Q: How can a small helical protein grip a surface that mixes greasy side chains, which are best buried, with polar groups that need new partners once water is pushed aside? That is the problem at this site on a protein-tyrosine-phosphatase from Endozoicomonadaceae.

The target is: MIIRVLFVCLGNICRSPTAHGVFVKQIVDAGLSENIHVDSAGTSGWHKGSLPDSRSMEVALAKGYDLSFIRSRQVLLDDYRKQDLILAMDKENLETLRSQCPEEFQQKLGLFLSFVDSVSAREVPDPYYDGDENFEQVLSLIEDGGFALLKHLQKSHASGLCSFPMGA

The starting minibinder, 75 residues long, is: MKLTEKELLKKADRALYAIQRIMNRAARKIAKAADDFELAFEAMEERDEIMDEVQEEVYKIVREYAKKNGLKGKQ

Co-folded model of the target and the binder:
Amino acid sequence: MIIRVLFVCLGNICRSPTAHGVFVKQIVDAGLSENIHVDSAGTSGWHKGSLPDSRSMEVALAKGYDLSFIRSRQVLLDDYRKQDLILAMDKENLETLRSQCPEEFQQKLGLFLSFVDSVSAREVPDPYYDGDENFEQVLSLIEDGGFALLKHLQKSHASGLCSFPMGA
Amino acid sequence: MKLTEKELLKKADRALYAIQRIMNRAARKIAKAADDFELAFEAMEERDEIMDEVQEEVYKIVREYAKKNGLKGKQ
């Protein structure tokens, strides 16, 4: 059984491609490549076909994450059916997803950082207007989120459940 | 200090990024009012087509300004 995870932000150029590439590496390092499928998309299609933002790619590569295989795409109607978890980077992303998700799939939607136990970490800020330091901060949050998500998926796989933590 | 066409287009991209966010918000409000997920998805597609038009008009304005003011646009 394959668990399908979709990371979503606005443009699919900064945050969700970073989450995509980081989580792929975490899954590979954990030996779970055959159990978890990872993808990313944007709530907007405006950047369709673009590589991730060069600032995201640079900070990710410096820490060993290659994002160059990712091309921006919009969330498709079929994603709500095919994906098991659809993880928004922030509340605005989540609101957009909920407004366009069929009722029967709404339980798949939640915040990416809801898997982190820290009370202060619920959203990944959009670094688009910011300097390199903010891109590094975003990467660090995503690493924490990815480890927490992976831990949750390993526990849920054993129980046969794939759901969000309380408060998602 | 004078800007190149390339630098003006970068500033335009920053503005277009913000407009994209506003367009998403508008489409979300329309989707909620329609209470129909297929119409909501169609509204997203229309939003993206409109965004392409906005980008073309903004770039046209920037390029015309740069040409009128003798600014270089390419490396």

A: The binder lays two helices across a site made largely of loops. All structures and outcomes here are computed predictions, plausible but unconfirmed by measurement. Each candidate is made from, and compared with, the best design so far, called the template.

Q: Can you tell me whether Y to I at position 17, with N to K at position 24, damages the interface?

A: Yes, binding likely suffers badly. In the template's first helix, Y17 lies against target L10, Y128 and Y129 and hydrogen-bonds to D126, while binder N24 bonds to target T43. The candidate cannot be placed reliably, and neither replacement can be blamed alone.

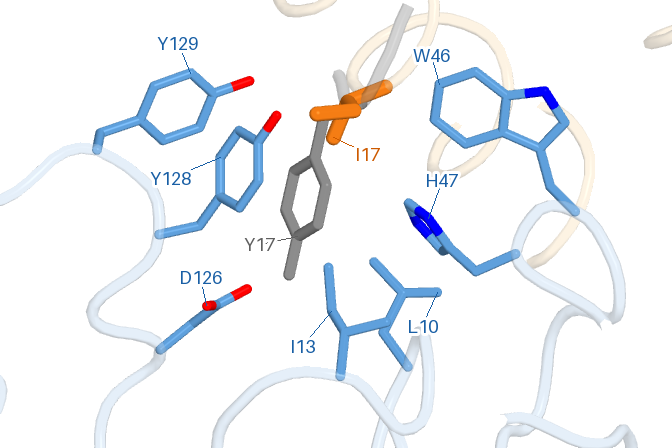
Y to I at position 17, overlaid on the template's pose, with the old side chain gray, the new one orange and target residues, including L10, D126 and Y129, blue. The close-ups each come from a single predicted structure, whose polar contacts are dashed; the discussion ignores those that don't recur across predictions.

Q: True or false: R to H at position 14 would outperform the template.

A: False, the two are predicted to tie. Either residue at this first-helix position rests against target Y129 and bonds to it through the binder's backbone, which may explain the tolerance. The template stays.

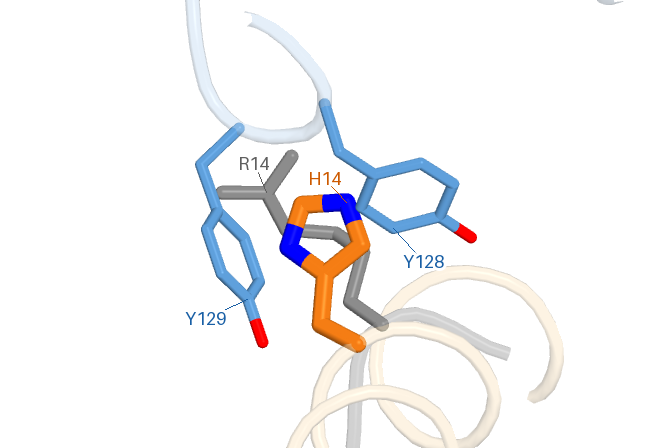
R to H at position 14, beside target Y128 and Y129.

Q: Is D to E at position 48 a gain, a loss or neutral for binding?

A: A predicted loss. D48, in the second helix, sits against target G45. Glutamate keeps the charge but adds a carbon, perhaps too much so near the loop, though the candidate's placement is too uncertain to tell.

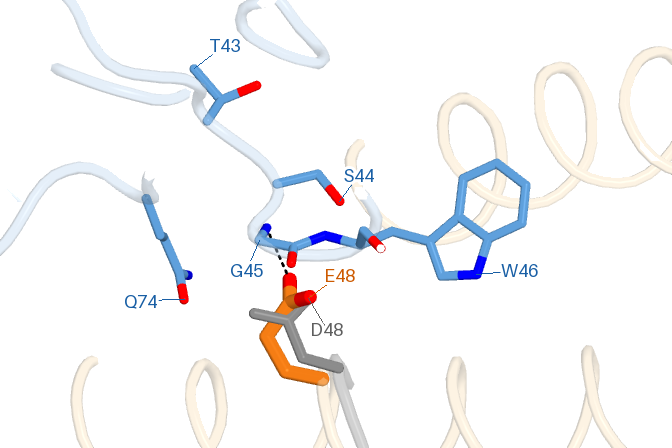
D to E at position 48, near target G45, W46 and Q74.

Q: Is binding enhanced by Q to D at position 20?

A: Yes, it is predicted to be enhanced. This first-helix residue keeps its hydrogen bond to target S44 and its contact with W46, but lets go of L10 and H47. Binder F41 gains contact with target Y80, and binder R47 moves its hydrogen bond from target T43 to S44. A shorter side chain may let the helices settle better. D20 enters the template.

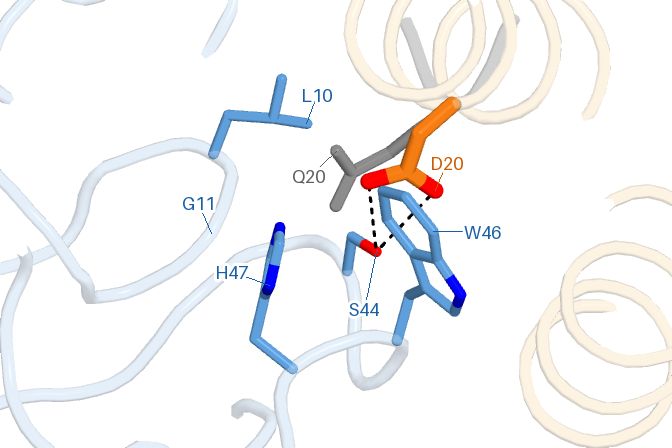
Q to D at position 20, among target L10, S44, W46 and H47.

Q: Does F to I at position 37, with M to N at position 44, make the association less stable?

A: No, the modelled association becomes more stable. In the second helix, F37 touches target Q100, C101 and P102, whereas I37 keeps only P102. Binder M44 lies against target T43, Q74 and Q100; N44 stays against Q74 and hydrogen-bonds to Q100. An amide plausibly suits these polar neighbours, but the credit cannot be divided. Both replacements are carried forward.

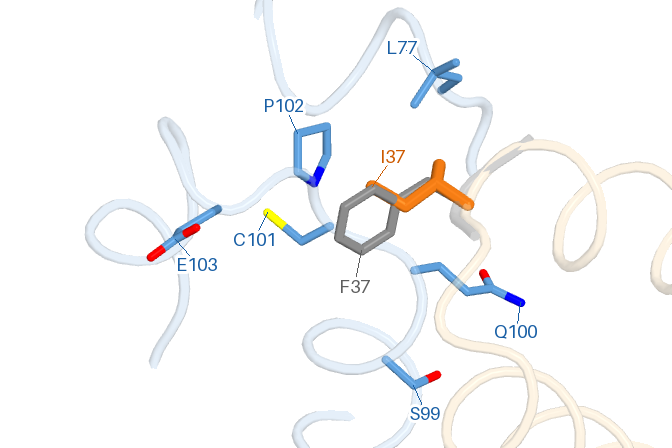
F to I at position 37, near target L77, Q100, C101 and P102.

Q: What do you predict for complex formation with N to F at position 24?

A: It is predicted to be strongly disfavoured. Binder N24 touches target L10 and hydrogen-bonds to T43 and T96. Phenylalanine cannot make those bonds and may be too bulky, although no dependable arrangement emerges to show this.

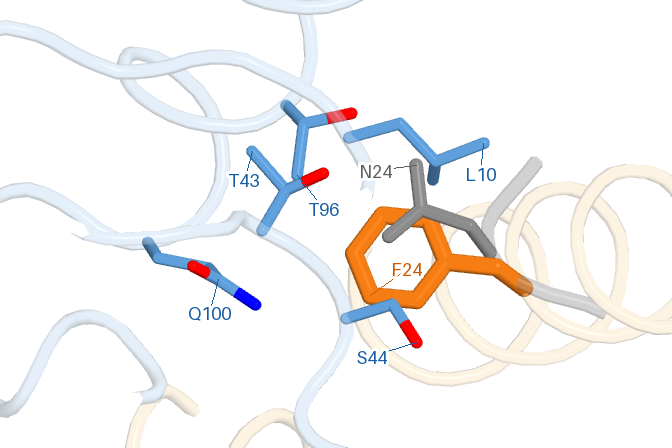
N to F at position 24, with target L10, T43 and T96.

Q: Would F to G at position 41 damage the interface?

A: Yes, binding likely suffers. From the second helix, F41 covers target L76, L77, Y80 and Q100, while glycine makes no lasting contact. A new hydrogen bond from binder D48 to target Q74 apparently cannot make up for uncovering this largely hydrophobic patch.

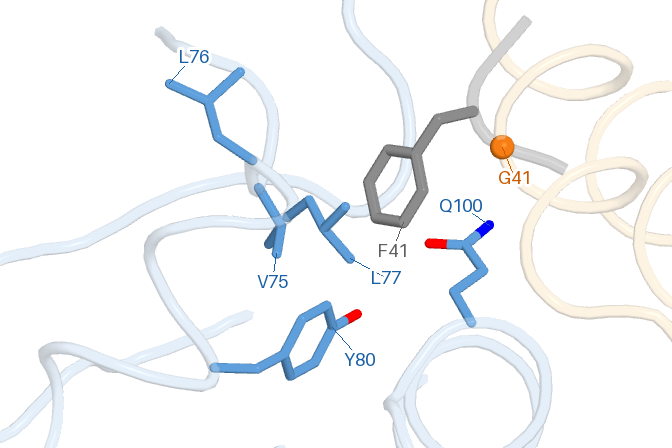
F to G at position 41, facing target L76, L77, Y80 and Q100.

Q: True or false: Q to L at position 55 would bind better than the template.

A: False, it is expected to underperform by a wide margin. Leucine at this second-helix position still touches target W46 but loses glutamine's hydrogen bond to it. Binder D48 also loses its bond to the target G45 backbone, and binder N44 its contact with target Q74. Polar anchoring seems to matter here.

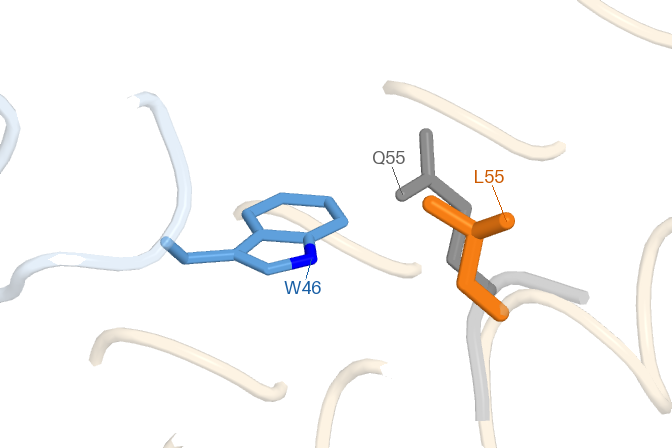
Q to L at position 55, beside target W46.

Q: How would you label A to P at position 15 with N to V at position 44: gain, loss or neutral?

A: A large predicted loss. Neither residue at position 15 holds a steady target contact, but proline may disrupt the first helix. Binder V44 keeps contact with target Q74 and loses the hydrogen bond to Q100. Either replacement, or both, could be responsible.

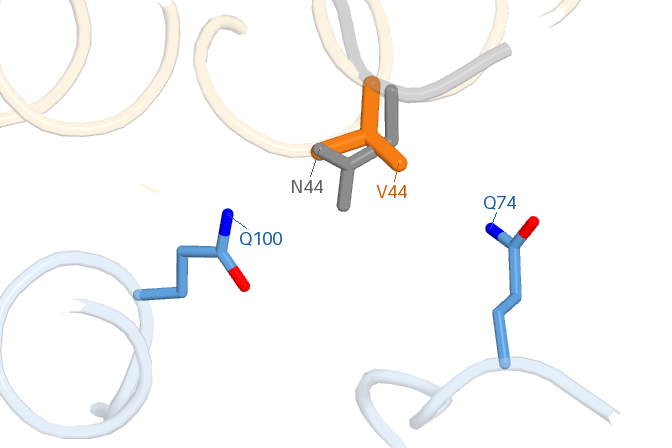
N to V at position 44, with target Q74 and Q100.

Q: Is binding enhanced by I to V at position 37 with F to L at position 41?

A: No, predicted binding is essentially unaltered. Binder V37 touches target Q100 and C101 as well as P102, while binder L41 keeps target L77 and Q100 but gives up L76 and Y80. Together these smaller hydrophobic residues seem adequate, but the template is unchanged.

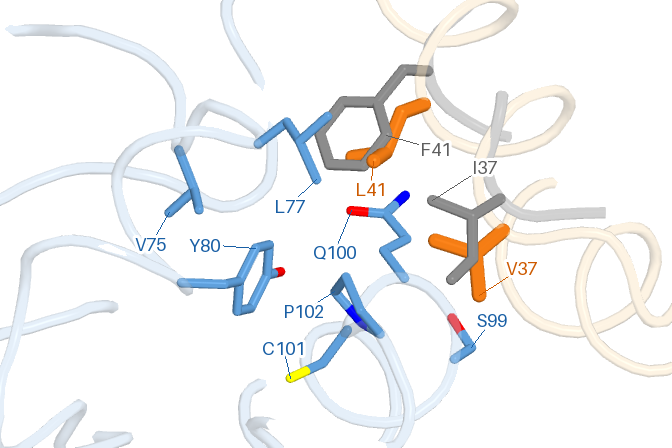
I to V at position 37 and F to L at position 41, near target L77, Y80, Q100 and P102.

Q: Does D to H at position 20, with I to T at position 37, destabilise the association?

A: Yes, the computed association is much less stable. Binder H20 keeps the bond to target S44 and reaches L10, but binder Y17 and R21 lose hold of that leucine, and binder N24 loses its bond to target T43. Binder T37 leaves target P102 and only grazes Q100 and C101. Histidine may crowd its neighbours, though its effect is not isolated.

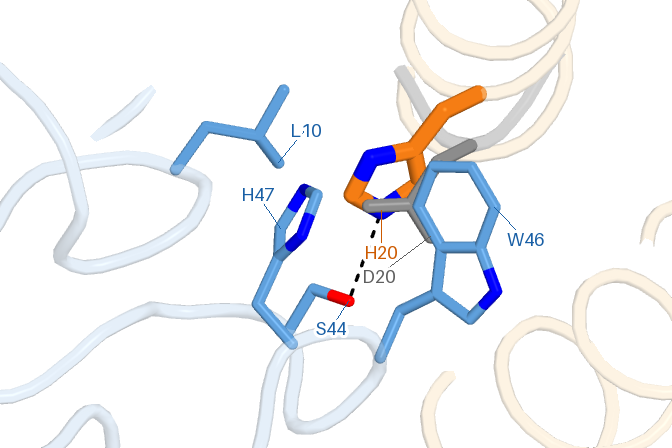
D to H at position 20, among target L10, S44, W46 and H47.

Q: What happens to complex formation with Y to Q at position 17 and R to D at position 28?

A: It is predicted to be heavily disfavoured. Binder Q17 still touches target Y128 and Y129 and bonds to H47, but loses L10 and D126. Further along the first helix, D28 bonds to target T96 and S99 but lacks arginine's contact with E95, whose charge it may repel. Both replacements could contribute.

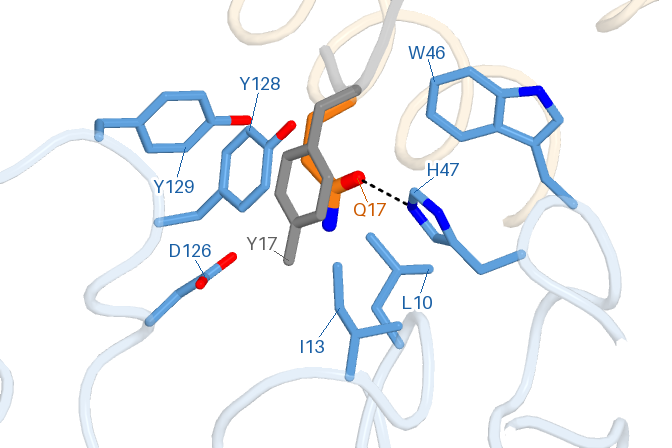
Y to Q at position 17, with target H47, D126, Y128 and Y129.

Q: Can you say whether D to N at position 48 harms the interface?

A: It does not; it likely benefits binding. Binder N48 keeps the hydrogen bond to the target G45 backbone and adds bonds to the W46 backbone and to Q74. Asparagine is about the size of aspartate, but its side chain can donate hydrogen bonds, which may be what aspartate and glutamate both lack. N48 joins the template.

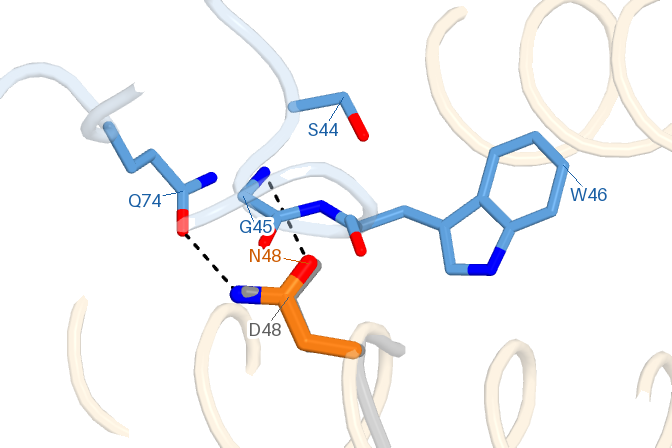
D to N at position 48, near target G45, W46 and Q74.

Q: True or false: A to H at position 40 would outperform the template.

A: False, it is predicted to underperform. A40, in the second helix, only brushes target Q100. Histidine hydrogen-bonds to that glutamine, but binder N44 stops doing so, and binder K32 and R47 lose links to target S99 and T43 respectively. The new bond seems to cost more than it returns.

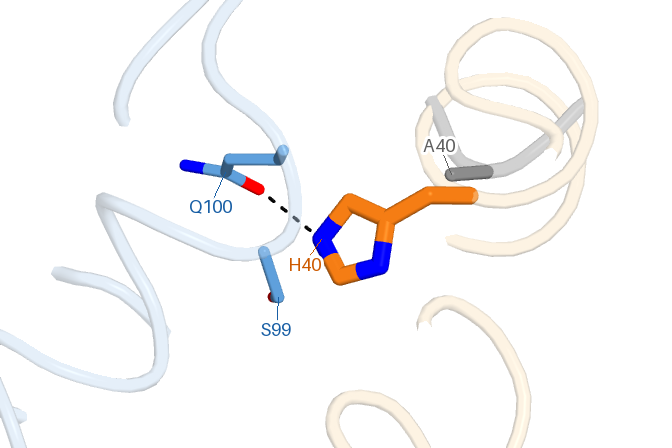
A to H at position 40, beside target S99 and Q100.

Q: Gain, loss or neutral: K to R at position 10 together with A to H at position 40?

A: A predicted loss. Neither lysine nor arginine at position 10, in the first helix, engages the target steadily. Binder H40 again takes over from N44 in bonding to target Q100, which suggests competition for that partner.

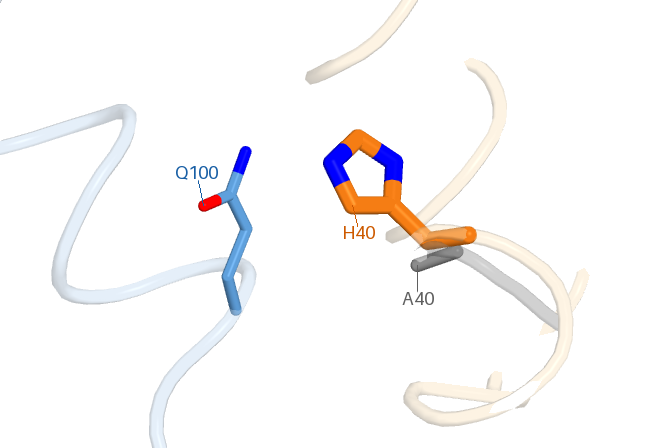
A to H at position 40, with target Q100.

Q: Does L to H at position 16 enhance binding?

A: No, predicted binding is diminished. Both side chains reach target W46 from the first helix, so the contacts alone do not explain it. Nonpolar leucine may simply suit the tryptophan ring better.

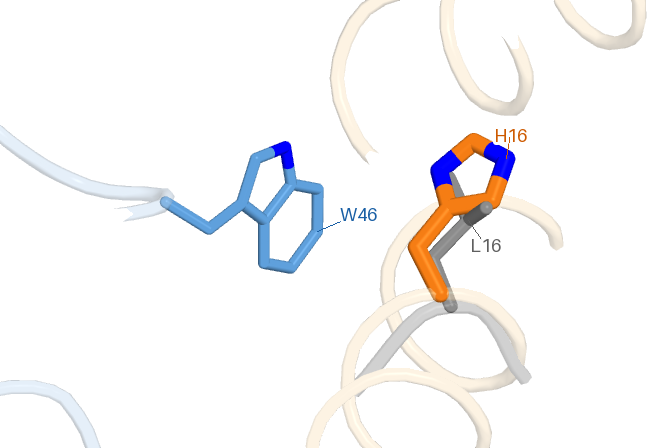
L to H at position 16, beside target W46.

Q: Does Y to H at position 17 make the association less stable?

A: No, modelled stability is about the same. Binder H17 loses target L10 but keeps the hydrogen bond to D126 and the contacts with Y128 and Y129. A polar ring appears sufficient, even though binder R14 loses its backbone bond to target Y129. The template keeps Y17.

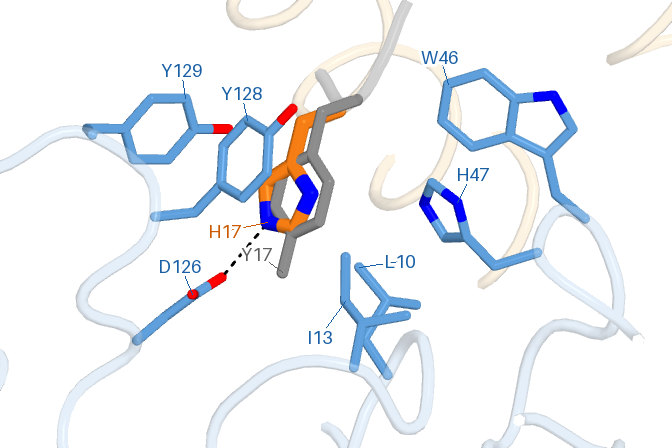
Y to H at position 17, among target L10, D126, Y128 and Y129.

Q: What do you predict for K to R at position 10 with N to T at position 24?

A: They are predicted to leave complex formation essentially unaffected, so neither is kept. Position 10 still makes no stable contact. Binder T24 touches target L10 without asparagine's bonds to T43 and T96, suggesting that small size matters more here than those bonds.

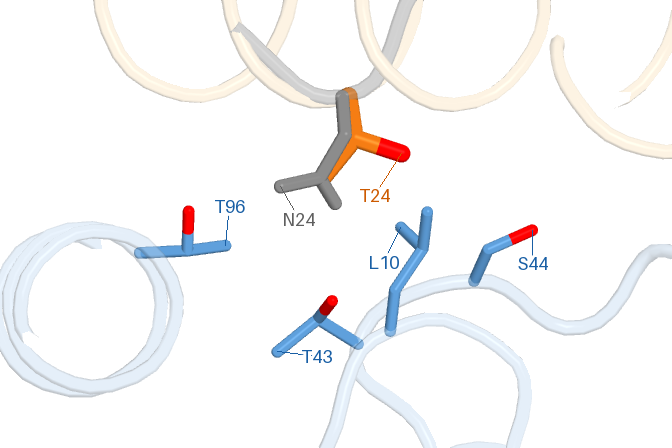
N to T at position 24, with target L10, T43 and T96.

Q: Which design comes out best overall?

A: The one combining Q to D at position 20, F to I at position 37, M to N at position 44 and D to N at position 48. It is predicted to bind far better than the starting design, and its interface is modelled with confidence.

Its sequence is: MKLTEKELLKKADRALYAIDRIMNRAARKIAKAADDIELAFEANEERNEIMDEVQEEVYKIVREYAKKNGLKGKQ

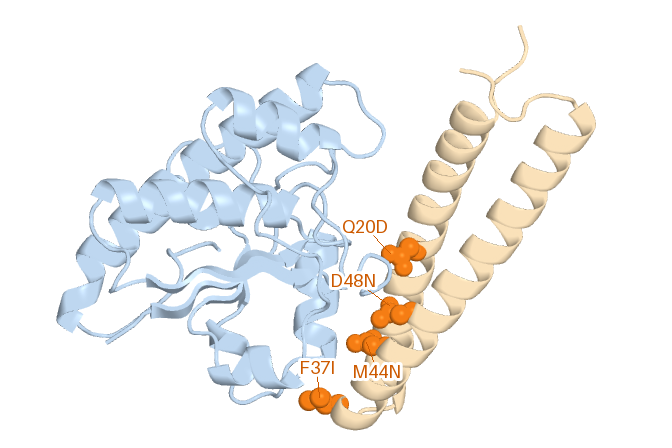
The whole final complex, with the target pale blue, the binder pale orange and side chains that differ from the start as orange spheres.

Q: So what does this target want from a binder?

A: On the binder's first helix, the predictions favour leucine at position 16 against target W46, a hydrogen-bonding ring at 17 by target D126, Y128 and Y129, and a short aspartate at 20 for target S44. Position 24 seems to need a compact residue. Binder R28 pairs with target E95, though its contribution is not isolated.

On the second helix, they favour hydrophobic residues at 37 and 41, over target P102 and L77, with some latitude in size. Amides suit 44, 48 and 55, where they bond to target Q100, Q74 and the loop carrying G45 and W46; the evidence is clearest for 48 and 55.

The predictions argue against bulk at 24, histidine at 16 or 40, glycine at 41, glutamate at 48 and leucine at 55. Proline at 15, histidine at 20 and aspartate at 28 are also suspect, though each appears only alongside another replacement.